Biochemist: What is the target, and where does the binder sit on it? These are the starting sequences.

Target: MKRNNDRMQRNETRKESLIDSLRLPKDICMGAMKITLTGNREAWIENYRGLLEYTECQILLQGKTCQVCFEGARLSIDYYTNEDMKISGCISCVRYL

Starting binder: SLEEMLQRYVIKGEGSLEEMREVLRQLEEELEEMERRGADEDDIKFTRGFILIARVFIKQAAQ

Structural biologist: The target is a YabP/YqfC family sporulation protein from an uncultured Acetatifactor species. The 63-residue helical minibinder lies against the target's strand residues Arg49 to Tyr54 and Ser76 to Tyr80, and its loop residues Glu56, Thr81 and Asn82. Every structure and change in binding here is computed, not measured.

Biochemist: Rank K45Q+F50M against the start: which is predicted to bind more strongly?

Structural biologist: In binder helix 3, Lys45 sits near target Arg49 and Phe50 rests on target Tyr80. The mutant is predicted to bind far more strongly and becomes the best design so far. Gln45 brushes target Arg49 to Leu52 and Tyr80, Met50 grazes Tyr80, and binder Phe46 loses its backbone hydrogen bond to that tyrosine. Relieving repulsion between positive charges may help, but neither mutation is tested alone.

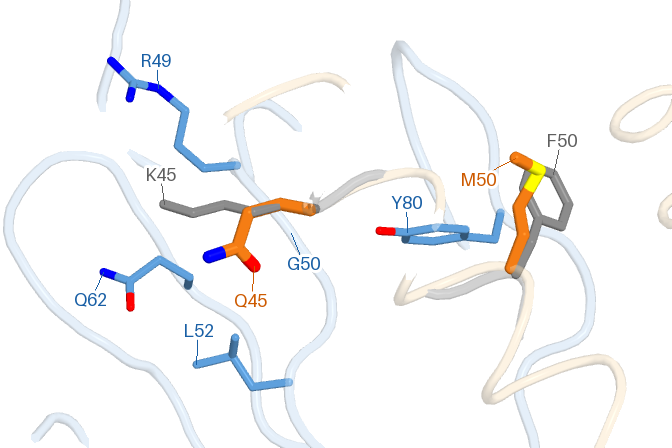
K45Q+F50M near target Arg49, Gly50, Leu52 and Tyr80, with old side chains gray, new ones orange and target residues blue. Here and below, any dashes link polar atoms that lie close in one sampled model; the description keeps to bonds found in a majority of the models.

Biochemist: Briefly, I53L and binding?

Structural biologist: Binder Ile53, in helix 3, nestles among target Leu51, Tyr54, Ile77 and Tyr80. The mutation impairs predicted binding, so isoleucine stays. Leucine reaches the same residues, so the contacts don't explain it; perhaps its branching fits less well.

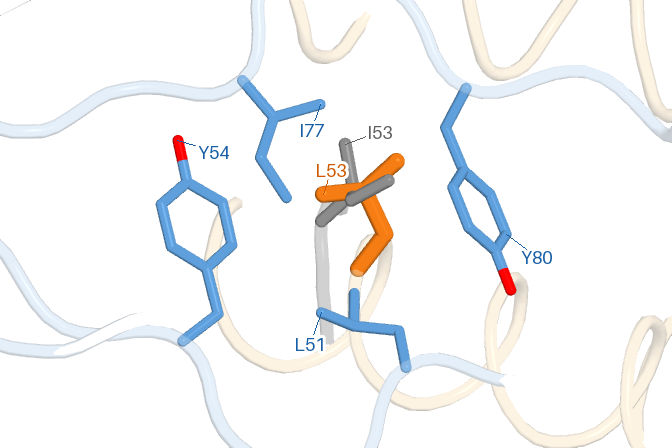
I53L among target Leu51, Tyr54, Ile77 and Tyr80.

Biochemist: How would you characterise the impact of L6F+D42A on the bound state?

Structural biologist: Binder Leu6, in helix 1, has no lasting target contact, while Asp42, in helix 3, forms a salt bridge with target Arg49. The modelled complex is greatly stabilised, and both mutations carry forward. Phe6 lies against target Tyr80, Ala42 gives up the bridge, and binder Phe57 now meets target Tyr54. Added aromatic packing could outweigh the lost bridge, though the contributions aren't separated here.

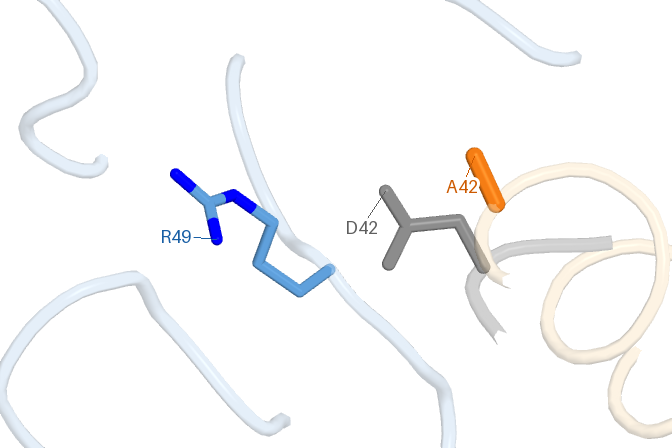
D42A beside target Arg49.

Biochemist: Which is expected to bind more strongly, M5E+G49Q or the best design so far?

Structural biologist: Binder Met5, in helix 1, makes no consistent contact, and Gly49, in helix 3, skims target Leu51 and Tyr80. The existing design is predicted to be far stronger and stays. The mutant cannot be placed reliably. Glutamine may be too large for the gap, but Glu5 could also contribute.

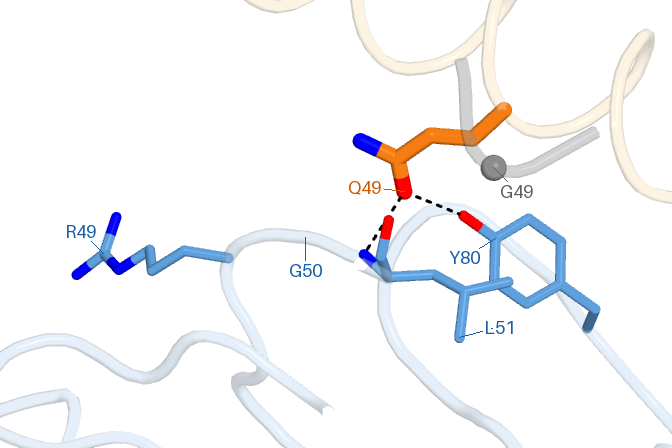
G49Q near target Arg49, Gly50, Leu51 and Tyr80.

Biochemist: In short, what does L52M do to binding?

Structural biologist: Binder Leu52, in helix 3, leans on target Leu51. Essentially no effect is predicted, so leucine stays. Methionine stretches along target Leu51, Leu52, Glu53 and Tyr54, but touching more surface brings no evident advantage.

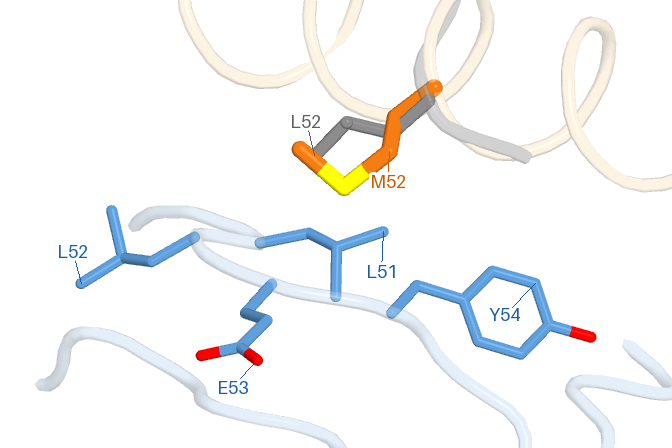
L52M along target Leu51 to Tyr54.

Biochemist: How does F57K affect the bound state?

Structural biologist: Binder Phe57, in helix 3, rests against target Tyr54. The computed bound state is stabilised, and Lys57 is kept. It hydrogen-bonds to target Ser76 and the backbone of Ile77. A long, flexible side chain ending in an amine probably suits these polar groups, to which phenylalanine cannot donate hydrogen bonds.

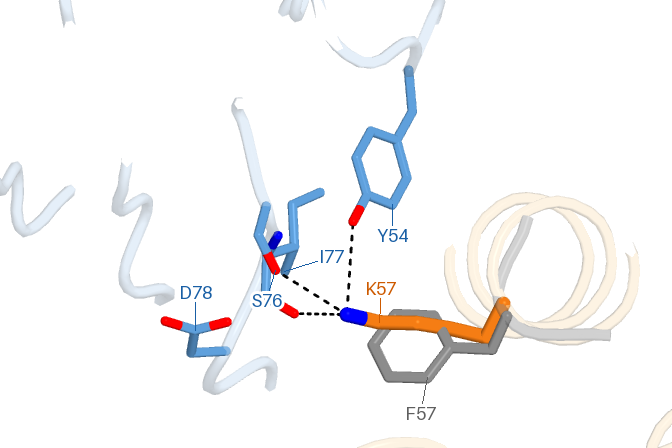
F57K with target Tyr54, Ser76, Ile77 and Asp78.

Biochemist: How does F46T+L52Y rank against the best design so far?

Structural biologist: Binder Phe46, in helix 3, covers target Tyr80, Thr81 and Asn82, while binder Leu52 touches target Leu51 and Leu52. The mutant is predicted to be weaker and is set aside. Thr46 retains only Asn82. Tyr52 meets target Leu51, Glu53 and Tyr54 and hydrogen-bonds to the Tyr54 backbone. Losing the ring at 46 plausibly costs more than that provides, though either mutation could be responsible.

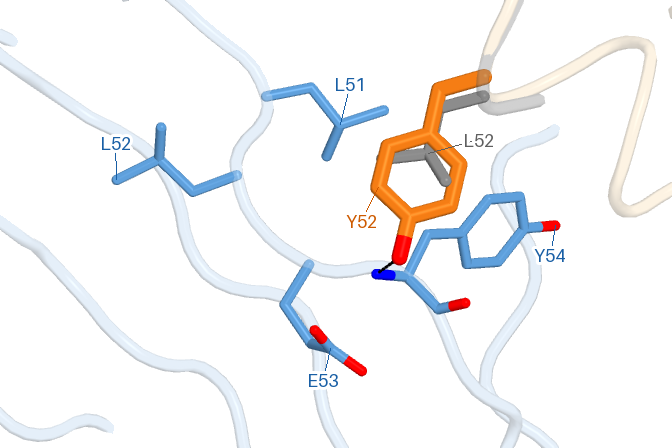
L52Y along target Leu51 to Tyr54.

Biochemist: Briefly, F6I and binding?

Structural biologist: Binder Phe6 lies against target Tyr80. Predicted binding is impaired, so phenylalanine stays. Ile6 makes no lasting contact, although binder Ile11 settles against target Asp78. This single change suggests that the ring's reach to Tyr80 matters.

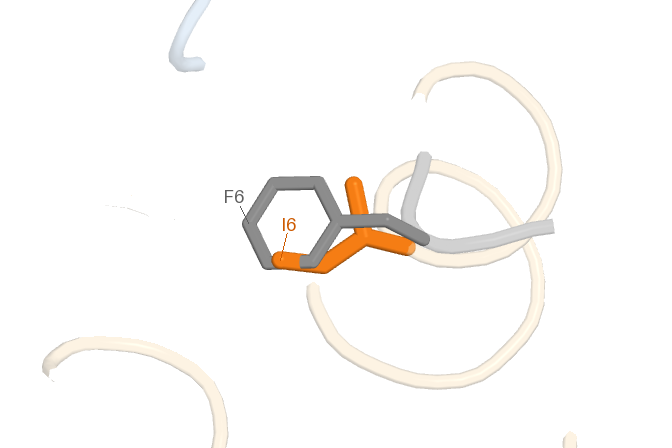
F6I, with the old binder laid onto the new pose and no target residue close enough to draw.

Biochemist: What is the impact of Q45E+G49R on the bound state?

Structural biologist: Binder Gln45 lightly contacts target Arg49, Gly50 and Tyr80, and Gly49 skims target Leu51 and Tyr80. The modelled complex is strongly destabilised, so neither mutation is kept. Glu45 loses contact. The new arginine touches target Leu51 and hydrogen-bonds to target Tyr80, Asn82 and the Arg49 backbone. Binder Ile11 and Gln60 gain packing, but Met50 leaves Tyr80. I suspect that accommodating arginine shifts the interface unfavorably, though Glu45 may share the blame.

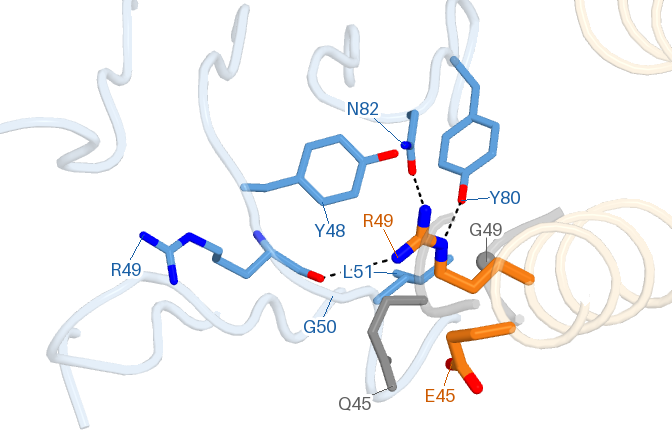
Q45E+G49R near target Arg49, Leu51, Tyr80 and Asn82.

Biochemist: Rank G49S+K57A against the best design so far.

Structural biologist: Binder Gly49 lies close to target Leu51 and Tyr80, and Lys57 bonds to target Ser76 and Ile77. The existing design is predicted to bind far more strongly and stays. Ser49 hydrogen-bonds to the Leu51 backbone and to Tyr80, pressing against that ring, while binder Phe6 and Met50 lose their packing there. Ala57 holds nothing. Crowding and the loss of lysine's bonds may both count.

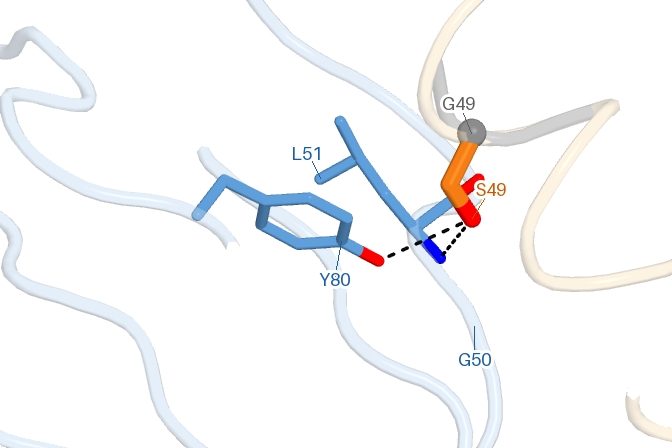
G49S near target Gly50, Leu51 and Tyr80, with the old binder laid onto the new pose.

Biochemist: In brief, Q45W+G49W and binding?

Structural biologist: Binder Gln45 and Gly49 only brush the target around Arg49 to Leu51 and Tyr80. Predicted binding is severely impaired, and the pair is dropped. No dependable bound arrangement emerges, probably because the bulky rings lack room.

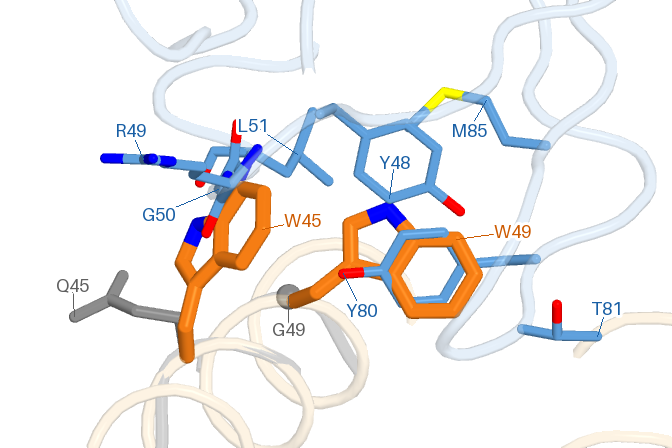
Q45W+G49W laid onto the earlier design's pose, near target Tyr48 to Leu51, Tyr80 and Met85.

Biochemist: How would you characterise the bound state with L52V?

Structural biologist: Binder Leu52 rests on target Leu51 and Leu52. The computed stability is about the same, so leucine remains. Valine contacts target Leu51 and Tyr54, suggesting that a smaller hydrophobic side chain serves here too.

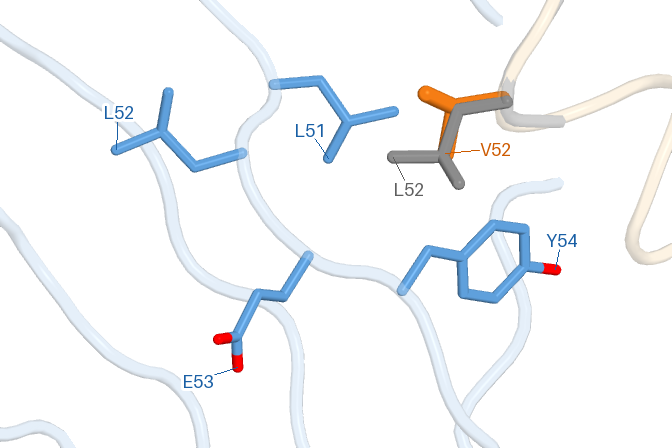
L52V along target Leu51 to Tyr54.

Biochemist: Which is predicted to be stronger, Q26L+L52M or the best design so far?

Structural biologist: Binder Gln26, in helix 2, has no regular target partner, and Leu52 meets target Leu51 and Leu52. The designs look equivalent in the predictions, so nothing changes. Leu26 also stays off the target, and Met52 again spans target Leu51 to Tyr54 without apparent benefit.

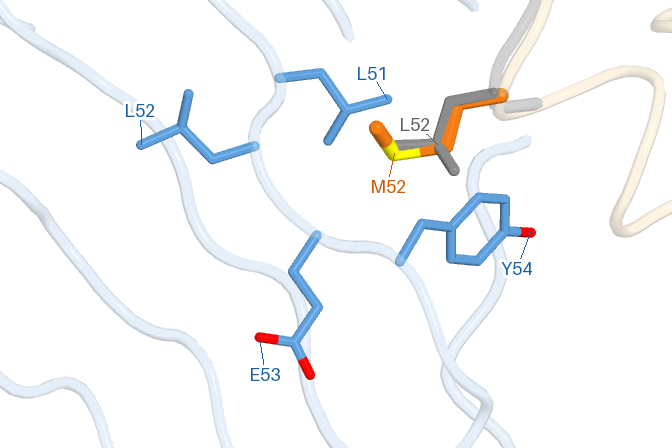
L52M beside target Leu51, Leu52, Glu53 and Tyr54.

Biochemist: Briefly, F6P+F46S and binding?

Structural biologist: Both binder rings contact target Tyr80, and Phe46 also covers Thr81 and Asn82. Predicted binding falls sharply, so both rings stay. The mutant's placement is uncertain. It removes aromatic surface, and proline may also distort helix 1.

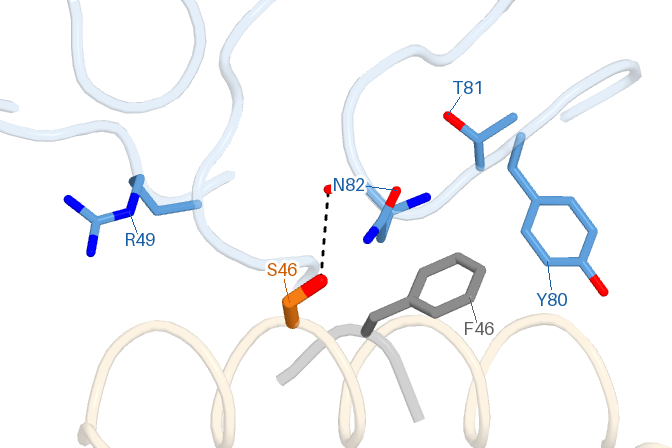
F46S near target Arg49, Tyr80, Thr81 and Asn82.

Biochemist: What does I11Y do to the bound state?

Structural biologist: Binder Ile11, in helix 1, grazes target Ile77 to Tyr80. The modelled complex is greatly destabilised, so tyrosine is rejected. Tyr11 packs along that stretch and hydrogen-bonds to the Ile77 backbone, but binder Lys57 loses its bonds to Ser76 and Ile77, and Phe6 leaves Tyr80. The large ring seems to displace more useful interactions.

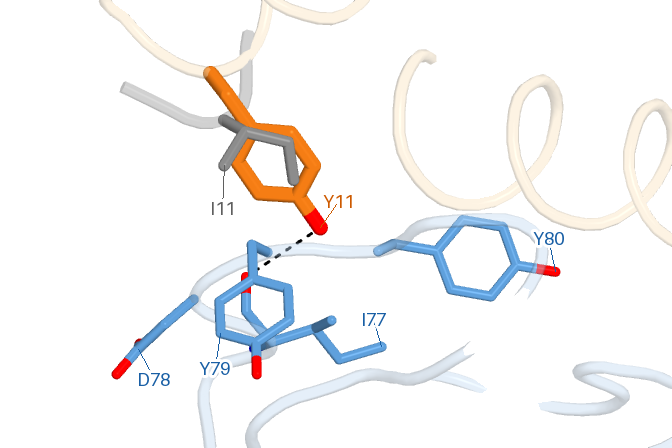
I11Y along target Ile77 to Tyr80.

Biochemist: How does I11L rank against the best design so far?

Structural biologist: Again, binder Ile11 lightly touches target Ile77 to Tyr80. Neither design is predicted to be clearly stronger, so isoleucine stays. Leu11 rests on target Tyr79 and Tyr80, apparently small enough to leave its neighbours undisturbed.

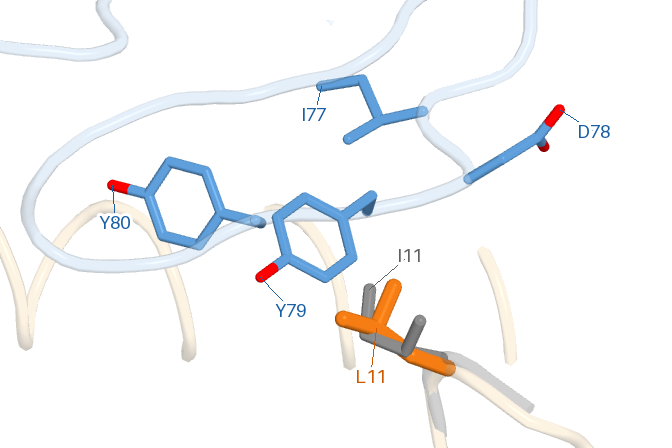
I11L along target Ile77 to Tyr80.

Biochemist: In short, F46L+I53L and binding?

Structural biologist: Binder Phe46 covers target Tyr80 to Asn82, and Ile53 contacts target Leu51, Tyr54, Ile77 and Tyr80. Predicted binding is badly impaired, and neither mutation is kept. Leu46 retains only Asn82 and Leu53 loses Leu51, though binder Ile11 gains packing on target Asp78. I53L is unfavorable alone, and removing the ring probably adds to the cost.

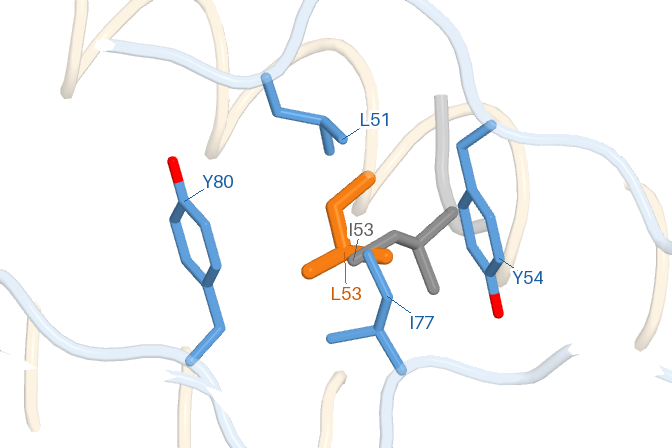
I53L with target Leu51, Tyr54, Ile77 and Tyr80.

Biochemist: How would you characterise the impact of F6I+I53L on the bound state?

Structural biologist: Binder Phe6 and Ile53 both touch target Tyr80, with Ile53 also reaching Leu51, Tyr54 and Ile77. The computed complex is strongly destabilised, so the pair is dropped. Ile6 loses contact and Leu53 misses Leu51. Binder Gln7, Ile11 and Gln45 gain packing on target Tyr79, Asp78 and Arg49, respectively. Each mutation is unfavorable alone, and their costs appear to accumulate.

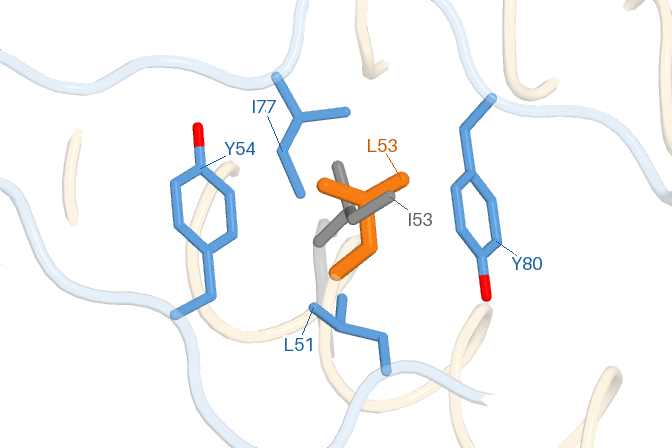
I53L amid target Leu51, Tyr54, Ile77 and Tyr80.

Biochemist: Which design is best overall?

Structural biologist: The one carrying L6F+D42A+K45Q+F50M+F57K. It is predicted to bind far better than the start, with a confidently modelled interface.

Its sequence: SLEEMFQRYVIKGEGSLEEMREVLRQLEEELEEMERRGADEADIQFTRGMILIARVKIKQAAQ

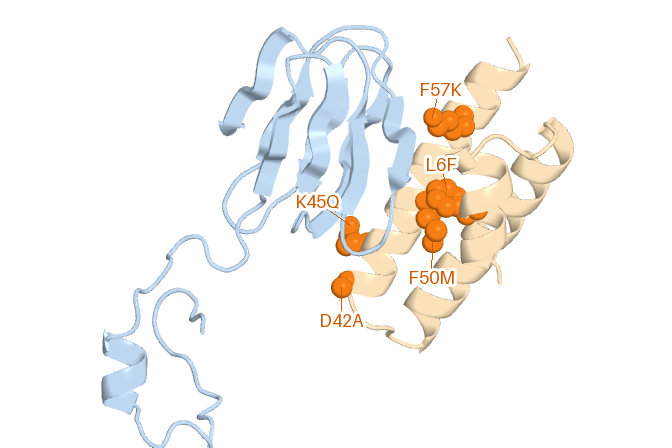
The final complex, with the target pale blue, the binder pale orange and side chains that differ from the start as orange spheres.

Biochemist: So what does this target want from a binder?

Structural biologist: The predictions favor surrounding target Tyr80 with aromatic rings at binder positions 6 and 46, alongside Met50 and a hydrogen bond from Gln7 to the tyrosine's backbone. They favor isoleucine over leucine at 53, against target Leu51, Tyr54, Ile77 and Tyr80, with binder Val56 also covering Tyr54. Lysine at 57 suits target Ser76 and the Ile77 backbone. Near target Arg49, the favored design has neutral Gln45 and does without the salt bridge from position 42.

Binder position 52 accepts leucine, methionine or valine, and 11 accepts isoleucine or leucine, while tyrosine there is best avoided. Glycine looks safest at binder position 49, since every mutant replacing it fares far worse, although each also carries another mutation. Above all, the predictions argue against adding hydrogen bonds or bulk at the expense of the packing around target Tyr80.